The target was a bacterial carrier domain-containing protein.

Target sequence: MNDLRQKITVQFHETLDATDSKLLVDELKDDTVLLDSGLDSLGFAILVARLEEELEFDPFVEMEDAVYPVTFGDFIAIYERREAQE

Starting minibinder sequence: SESELERLARLLIRLGRRYARKFRKRKHVSEDDIALAELFYQFKESVLEGAKNGKYPLPDDVVEQFEELKDFFERLIKEWKRELAKRKKKQ

This is the structural model for those sequences.
């Protein structure tokens, strides 16, 4: 539900802070392209690692058919799909 | 701080090892597999460059483990690209 989206959104902003990065758009939205957002490849890896600590799953290591998330909405959908399979 | 940086670096090493184990078993590589592997390869380069220029003061054992993972992903990506290219020619 919105609890997962909220956790991901909070962690996204915390990861930007941890990497001394800034959000490059006015507001993080589902159509925000991840690599245009201020999140770089290191930030992406940290975000995934921190989410695994918090959620106790990592859908990227579990998924059978790889999906590369282009947007923030794509990223959230990967986690939502995994949580629905519980 | 330095302790948080080291903690995150070790966490990223654990993540990288899990991904390496999964990718080693991958039999039918896709474009998305390569894109994800390249993303995870790029961040290792960034960490190592930061360690070299002093931006990330990391212990030698952490740097060595990042170098091992970078080399693994570099070889894997090259092999995957060759495999995908061969499959496209056969079609």
């Amino acid at each position: 539900m919105n609890d997962l989206r909220q956790k991901i959104t909070v962690q996204f902003h915390e990861t930007l802070d941890a990497t001394d990065s800034k959000l490059l758009v006015d507001e993080l939205k589902d159509d925000t392209v991840l690599l245009d957002s201020g999140l770089d490849s290191l930030g992406f890896a940290i975000l995934v690692a921190r989410l695994e600590e918090e959620l106790e799953f990592d859908p990227f290591v579990e998924m059978e058919d790889a999906v590369y998330p282009v947007t923030f909405g794509d990223f959230i959908a990967i986690y939502e799909r995994r949580e629905a399979q519980e | 701080s330095e302790s948080e940086l080291e903690r995150l670096a070790r966490l990223l090493i654990r993540l990288g090892r899990r991904y390496a184990r999964k990718f080693r078993k991958r039999k039918h590589v896709s474009e998305d597999d390569i894109a994800l592997a390249e993303l995870f390869y790029q961040f290792k380069e960034s960490v190592l460059e930061g360690a070299k220029n002093g931006k990330y003061p990391l212990p030698d054992d952490v740097v060595e483990q990042f170098e091992e993972l970078k080399d693994f992903f570099e070889r894997l990506i090259k092999e995957w690209k060759r495999e995908l290219a061969k499959r496209k020619k056969k079609q």

All structures and outcomes described here were computed by a structure prediction model rather than measured, and real binding may differ.

The first variant had arginine in place of both Glu4 and Tyr19 in the binder's first helix, and gave a large predicted loss. Glu4 had formed a salt bridge with target Arg50, while Tyr19 had hydrogen-bonded to target Asp58 and rested against Phe60 and Val61. The variant could not be placed reliably. Charge repulsion at position 4 and removal of the ring at 19 were both plausible causes.

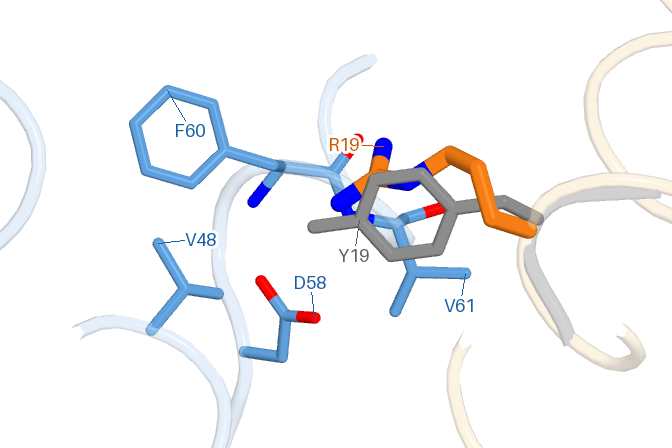
Arginine (orange) in place of binder Tyr19 (gray), overlaid on the parent's pose, with target Val48, Asp58, Phe60 and Val61 in blue. Throughout, dashed lines are the polar contacts of just the one model drawn; the text goes by what most predictions agree on, which may be fewer bonds.

With the starting design still the parent, aspartate in place of loop residue Ser30 and phenylalanine in place of Leu39 in the second helix brought a large predicted loss. Ser30 had only grazed target Ala66, whereas Leu39 had fitted against target Ser41, Phe44 and Tyr68. A rigid ring may have suited that spot poorly, but no dependable complex emerged to show it.

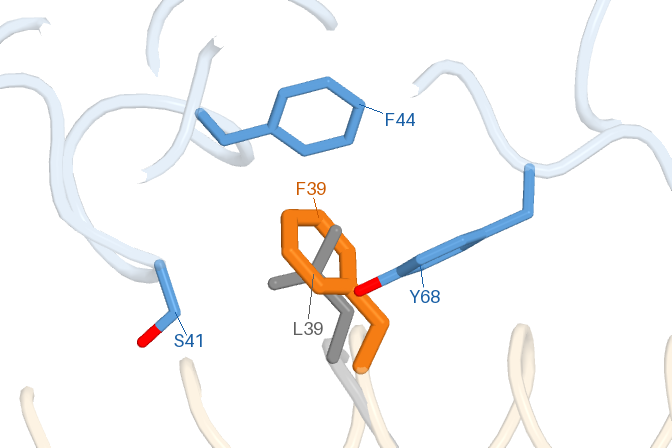
Phenylalanine in place of binder Leu39, beside target Ser41, Phe44 and Tyr68.

Methionine in place of Leu12 in the first helix, with asparagine in place of loop residue Arg26, produced a steep predicted loss. Methionine hardly reached target Ala45 and Ile46, which leucine had covered. The shorter asparagine lost arginine's hydrogen bond to the backbone of target Glu64, and binder Lys22 let go of the target's Phe60 backbone. A new contact between binder Leu15 and target Ala49 apparently did not compensate.

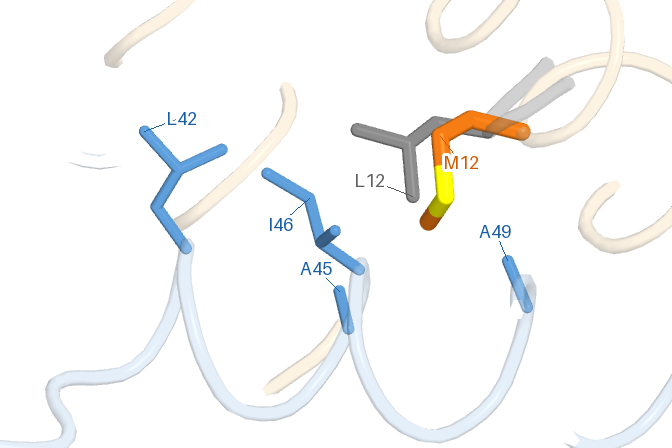
Methionine in place of binder Leu12, near target Leu42, Ala45, Ile46 and Ala49.

Histidine in place of Lys22 in the first helix and lysine in place of Ala35 in the second gave a predicted gain. Lys22 had hydrogen-bonded to the target backbone at Phe60 and Met63; histidine bonded at Val61 instead and stayed against that residue, while binder Arg26 picked up Met63. Lys35 lay against target Tyr68, as alanine had. Either the rearranged bonds or lysine's longer aliphatic stem beside the ring could have helped. This variant became the parent.

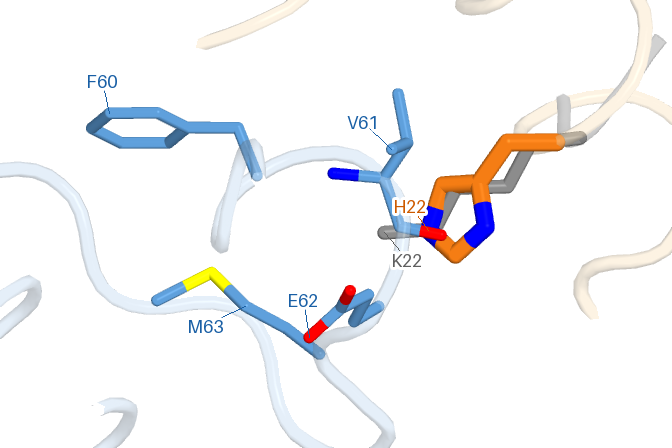
Histidine in place of binder Lys22, alongside target Phe60, Val61, Glu62 and Met63.

On that background, histidine in place of Tyr19 and methionine in place of Leu36 in the second helix led to a large predicted loss. His19 kept the hydrogen bond to target Asp58 and still met Phe60 and Val61, and Met36 retained leucine's contacts with target Phe60 and Tyr68. Packing slipped between binder position 19 and target Asp58, binder Asp32 and target Val67, and binder Phe40 and target Ala45. These modest changes did not fully explain the result.

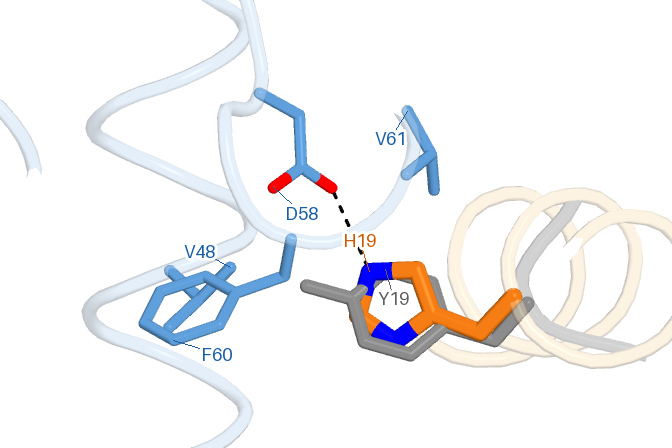
Histidine in place of binder Tyr19, with target Asp58, Phe60 and Val61.

Phenylalanine in place of both Leu12 and Tyr19 caused a heavy predicted loss, leaving the binding geometry uncertain. At 19, the mutation kept the ring but removed the hydroxyl able to bond with target Asp58. At 12, it added bulk where leucine had met target Ala45 and Ile46. Either might have unsettled the first helix against the target.

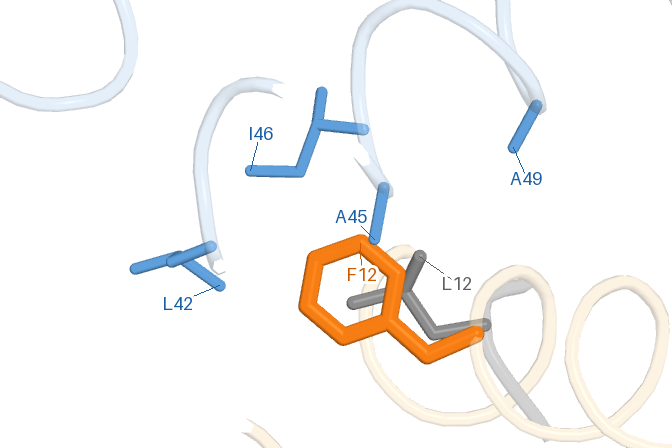
Phenylalanine in place of binder Leu12, near target Leu42, Ala45, Ile46 and Ala49.

Tryptophan in place of Leu39 and leucine in place of Gln42, both in the second helix, resulted in a large predicted loss. In this parent Leu39 touched target Ser41 and Phe44; tryptophan reached target Leu35, Phe44 and Tyr68 and hydrogen-bonded to that tyrosine. Position 42 only brushed target Ser41 with either side chain. The added contacts offered no explanation, though the indole may have been awkward to accommodate.

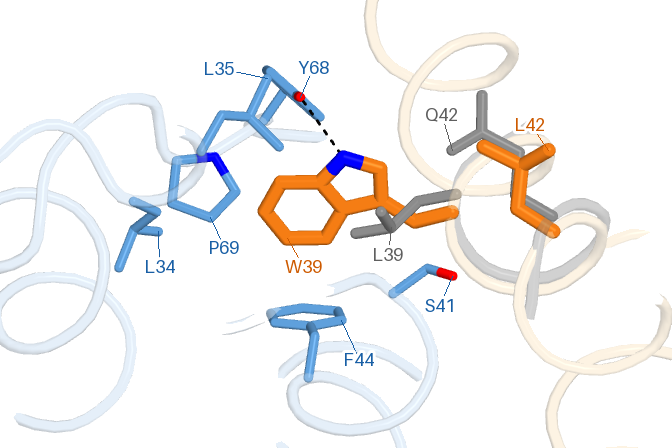
Tryptophan and leucine in place of binder Leu39 and Gln42, with target Leu35, Ser41, Phe44 and Tyr68.

Next came methionine in place of Arg18 and asparagine in place of Tyr19, and the predicted loss was large. These first-helix neighbors had engaged target acids, Arg18 through a salt bridge with Glu52 and Tyr19 through its bond to Asp58. No trustworthy arrangement was found. Methionine lacked the charge for a salt bridge, and asparagine was probably too small to stand in for tyrosine.

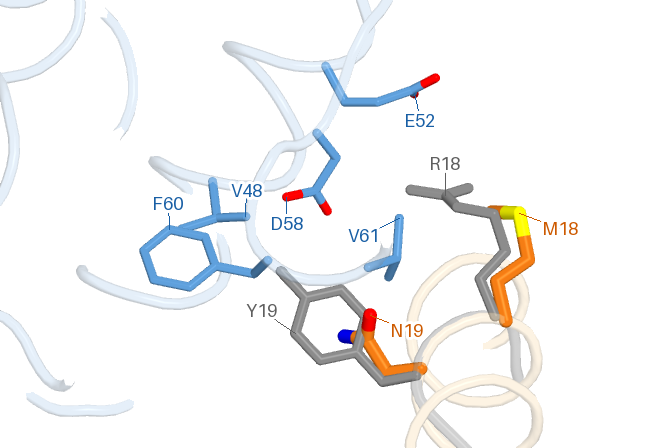
Methionine and asparagine in place of binder Arg18 and Tyr19, overlaid on the parent's pose near target Glu52, Asp58, Phe60 and Val61.

Glutamine in place of Arg7 in the first helix, together with methionine in place of Leu36, left the prediction essentially unchanged. Arg7 had paired with target Glu53 but also sat near target Arg50, so glutamine, which made no lasting contact, may have removed attraction and repulsion together. Met36 added target Phe44 to its partners, while binder Phe40 lost target Phe44 and Ala45, and binder Arg26 its bond to target Met63. The tolerance of Met36 here suggested that His19 had been the costlier mutation in their earlier pairing. The parent was retained.

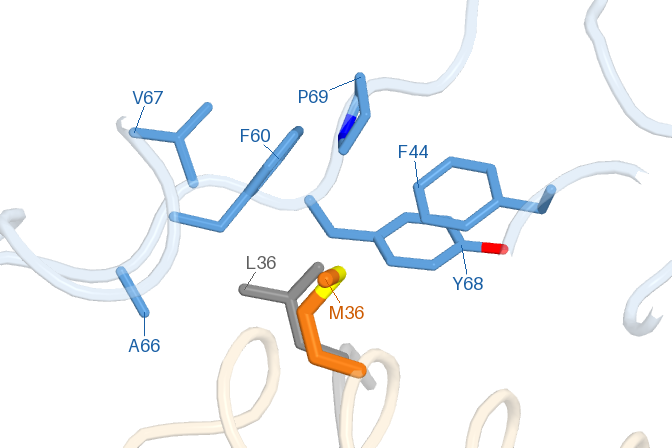
Methionine in place of binder Leu36, among target Phe44, Phe60 and Tyr68.

Valine in place of Leu8 and asparagine in place of Leu11 gave a severe predicted loss. From the first helix, Leu8 had contacted target Ile46, and Leu11 had lain across target Ala49 and Glu53. The variant had no well-defined position on the target. Shortening one leucine and making the other polar presumably eroded the helix's nonpolar face.

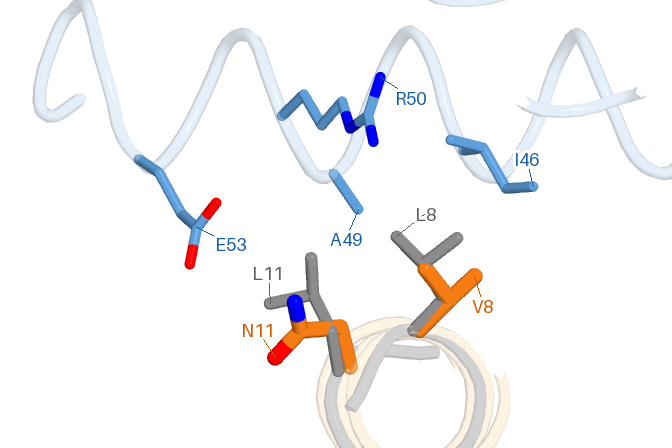
Valine and asparagine in place of binder Leu8 and Leu11, overlaid on the parent's pose by target Ile46, Ala49, Arg50 and Glu53.

For valine in place of Leu11 with lysine in place of Tyr19, the outcome was a large predicted loss. Valine preserved the contacts with target Ala49 and Glu53. Lysine formed a salt bridge with target Asp58 and still touched Val61, but no longer Phe60. Among other shifts, binder Leu12 moved from target Ile46 to Ala49. Pairing with the aspartate thus seemed insufficient without the ring, although valine could have shared the blame.

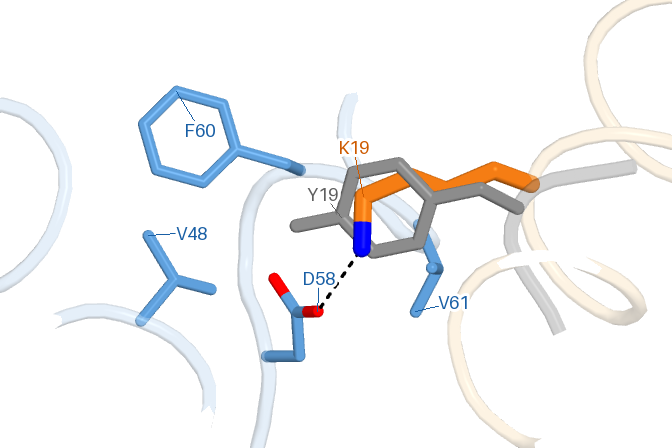
Lysine in place of binder Tyr19, with target Asp58, Phe60 and Val61.

Lysine in place of Arg7 and phenylalanine in place of Leu36 yielded a predicted loss, clear but smaller than the earlier ones. Lys7 did not maintain the salt bridge to target Glu53. Phe36 extended beyond target Phe60 and Tyr68 to Phe44, Val67 and Pro69, but binder Arg26, Asp33 and Phe40 lost their respective contacts with target Met63, Ala66 and Phe44. The ring may have made room at its neighbors' expense.

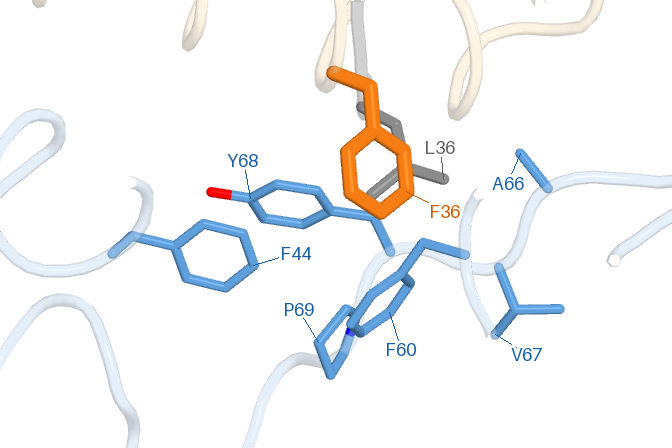
Phenylalanine in place of binder Leu36, among target Phe44, Phe60, Val67, Tyr68 and Pro69.

Combining methionine in place of Leu12 with phenylalanine in place of Tyr19 brought a large predicted loss and no credible docking. Phenylalanine could not supply tyrosine's hydrogen bond to target Asp58, and methionine had previously covered target Ala45 and Ile46 less well than leucine. Each mutation had now fared badly with different partners, but neither had been tested alone.

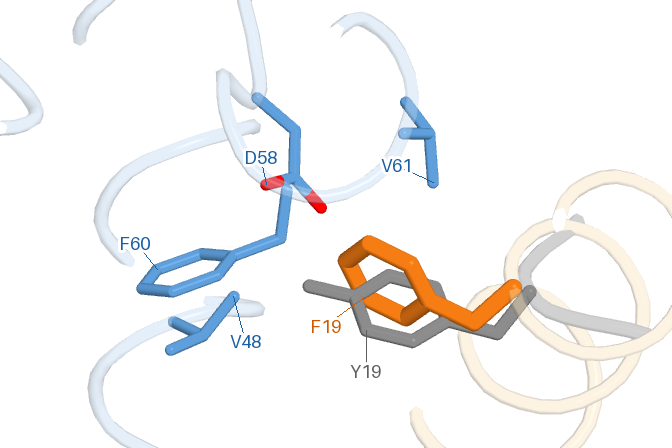
Phenylalanine in place of binder Tyr19, overlaid on the parent's pose beside target Asp58, Phe60 and Val61.

A variant with glutamate in place of Leu36 and serine in place of Gln42 showed a sharp predicted loss, and its placement was unresolved. Leu36 had nestled against target Phe60 and Tyr68, while Gln42 had scarcely met target Ser41. The likelier problem was therefore the cost of stripping water from a carboxylate to set it against aromatic rings.

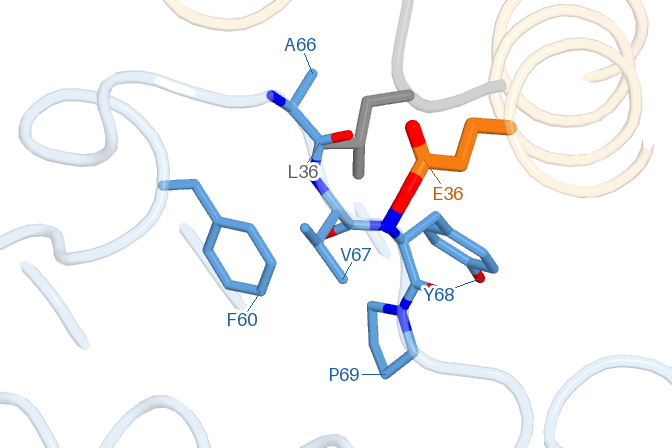
Glutamate in place of binder Leu36, near target Phe60, Ala66, Val67 and Tyr68.

Tyrosine in place of Leu11 and lysine in place of Leu39 ended in a large predicted loss. The leucines had rested on target Ala49 and Glu53, and on target Ser41 and Phe44, respectively. The model settled on no convincing complex, so crowding at 11 and a poorly solvated charge at 39 remained conjectures.

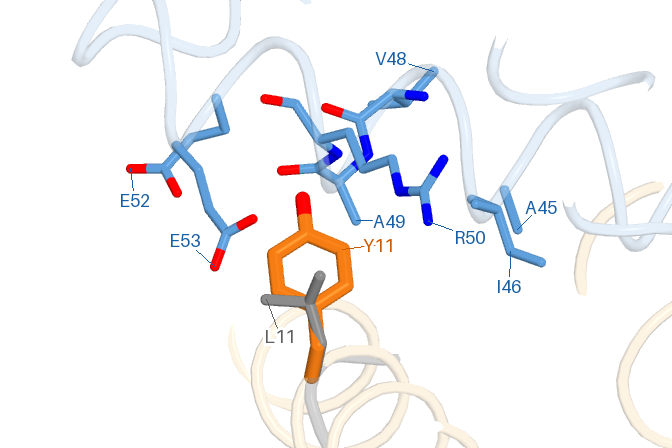
Tyrosine in place of binder Leu11, overlaid on the parent's pose near target Ala49, Arg50, Glu52 and Glu53.

With asparagine in place of Leu8 and tyrosine in place of Arg14, both in the first helix, there was a large predicted loss. Asn8 stayed against target Ile46 and added a hydrogen bond to Arg50, but Tyr14 only skimmed target Glu52, with which arginine had formed a salt bridge. Binder Leu11 lost target Ala49, and binder Phe43 lost both its packing and its backbone hydrogen bond with target Ser41. New contacts from binder Phe40, Gln42 and Val47 apparently did not make up the difference.

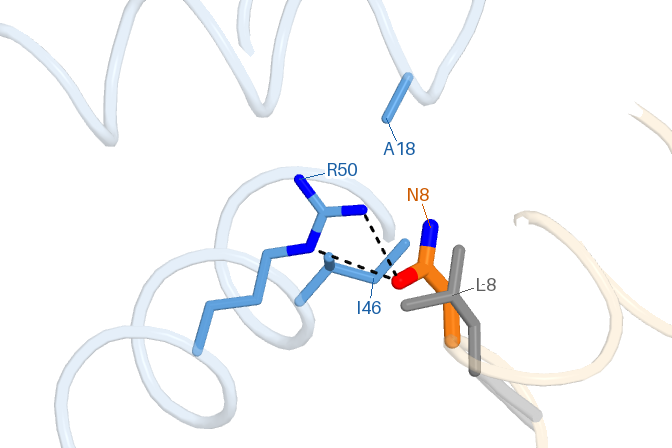
Asparagine in place of binder Leu8, with target Ala18, Ile46 and Arg50.

Phenylalanine in place of both Leu12 and loop residue Tyr56 gave a large predicted loss, without a reliable binding mode. Tyr56 had made only glancing contact with target Leu42, whereas Leu12 had sat directly on target Ala45 and Ile46. A poor fit at 12 seemed more likely, consistent with the other variants that replaced this leucine.

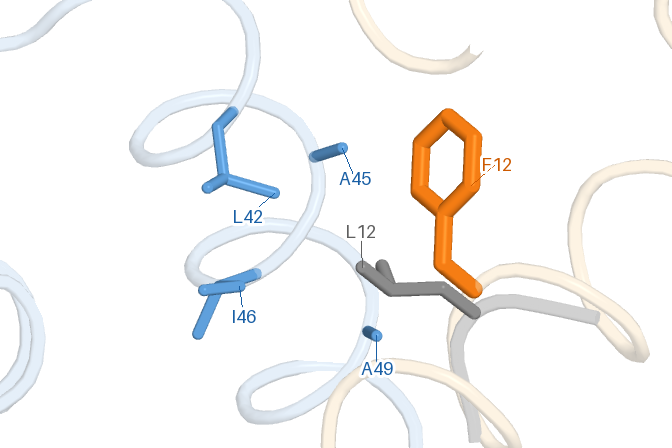
Phenylalanine in place of binder Leu12, overlaid on the parent's pose by target Leu42, Ala45, Ile46 and Ala49.

Methionine in place of Phe43 in the second helix and tryptophan in place of Tyr56 produced a predicted gain. Met43 preserved phenylalanine's contacts with target Ser41, Leu42 and Ala45, including the backbone hydrogen bond to Ser41. Trp56 settled against target Leu42, which tyrosine had hardly reached. The broader indole and flexible methionine may have enclosed that leucine better, though their contributions could not be separated. Both mutations were kept.

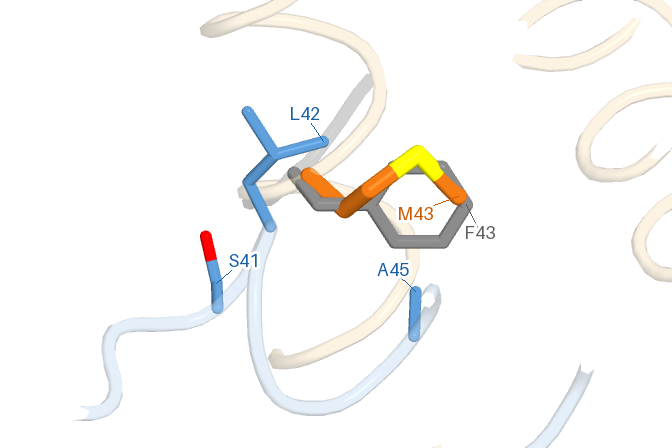
Methionine in place of binder Phe43, beside target Ser41, Leu42 and Ala45.

That variant was the best overall, a large predicted gain over the start. It carried histidine in place of Lys22, lysine in place of Ala35, methionine in place of Phe43 and tryptophan in place of Tyr56.

Final minibinder sequence: SESELERLARLLIRLGRRYARHFRKRKHVSEDDIKLAELFYQMKESVLEGAKNGKWPLPDDVVEQFEELKDFFERLIKEWKRELAKRKKKQ

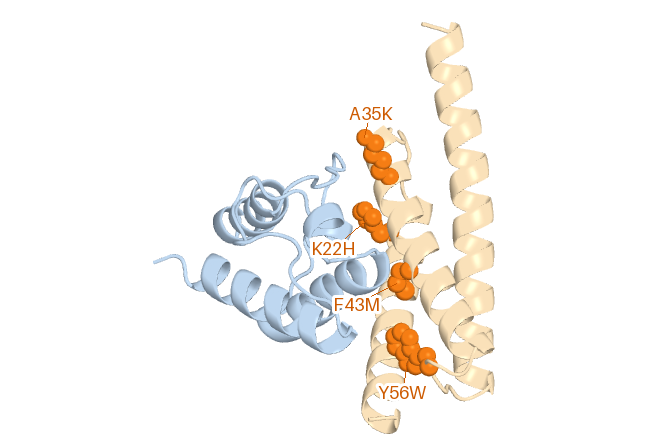
The final complex, with the target pale blue, the binder pale orange and the side chains that differ from the start as orange spheres.

The predictions favored a binder with a closely fitted, largely leucine face. Binder Leu11, Leu12 and Leu15 covered the target helix around Ala45, Ile46 and Ala49, while binder Leu36 and Leu39 met the target's aromatic Phe44, Phe60 and Tyr68; methionine appeared tolerable at 36. At binder position 19 they favored tyrosine, which combined a ring against target Phe60 and Val61 with a hydrogen bond to Asp58. Around this core, the preferred design had His22 and Arg26 bonding to the target backbone between Val61 and Glu64, Asp32 and Lys35 against target Tyr68, and the nonpolar pair Met43 and Trp56 at target Leu42. It also kept arginines at 14 and 18, near the target's acidic residues, whereas binder Arg7 seemed dispensable.

Because mutations always came in pairs, the cautions were inferences. The predictions argued against replacing binder Tyr19 or Leu12, shortening Leu8 or Leu11, putting aromatic rings at 11, 12, 36 or 39, and introducing charge at 36 or 39. Extra bulk accompanied a predicted gain at loop position 56, but in the core it came with predicted losses even when it touched more of the target.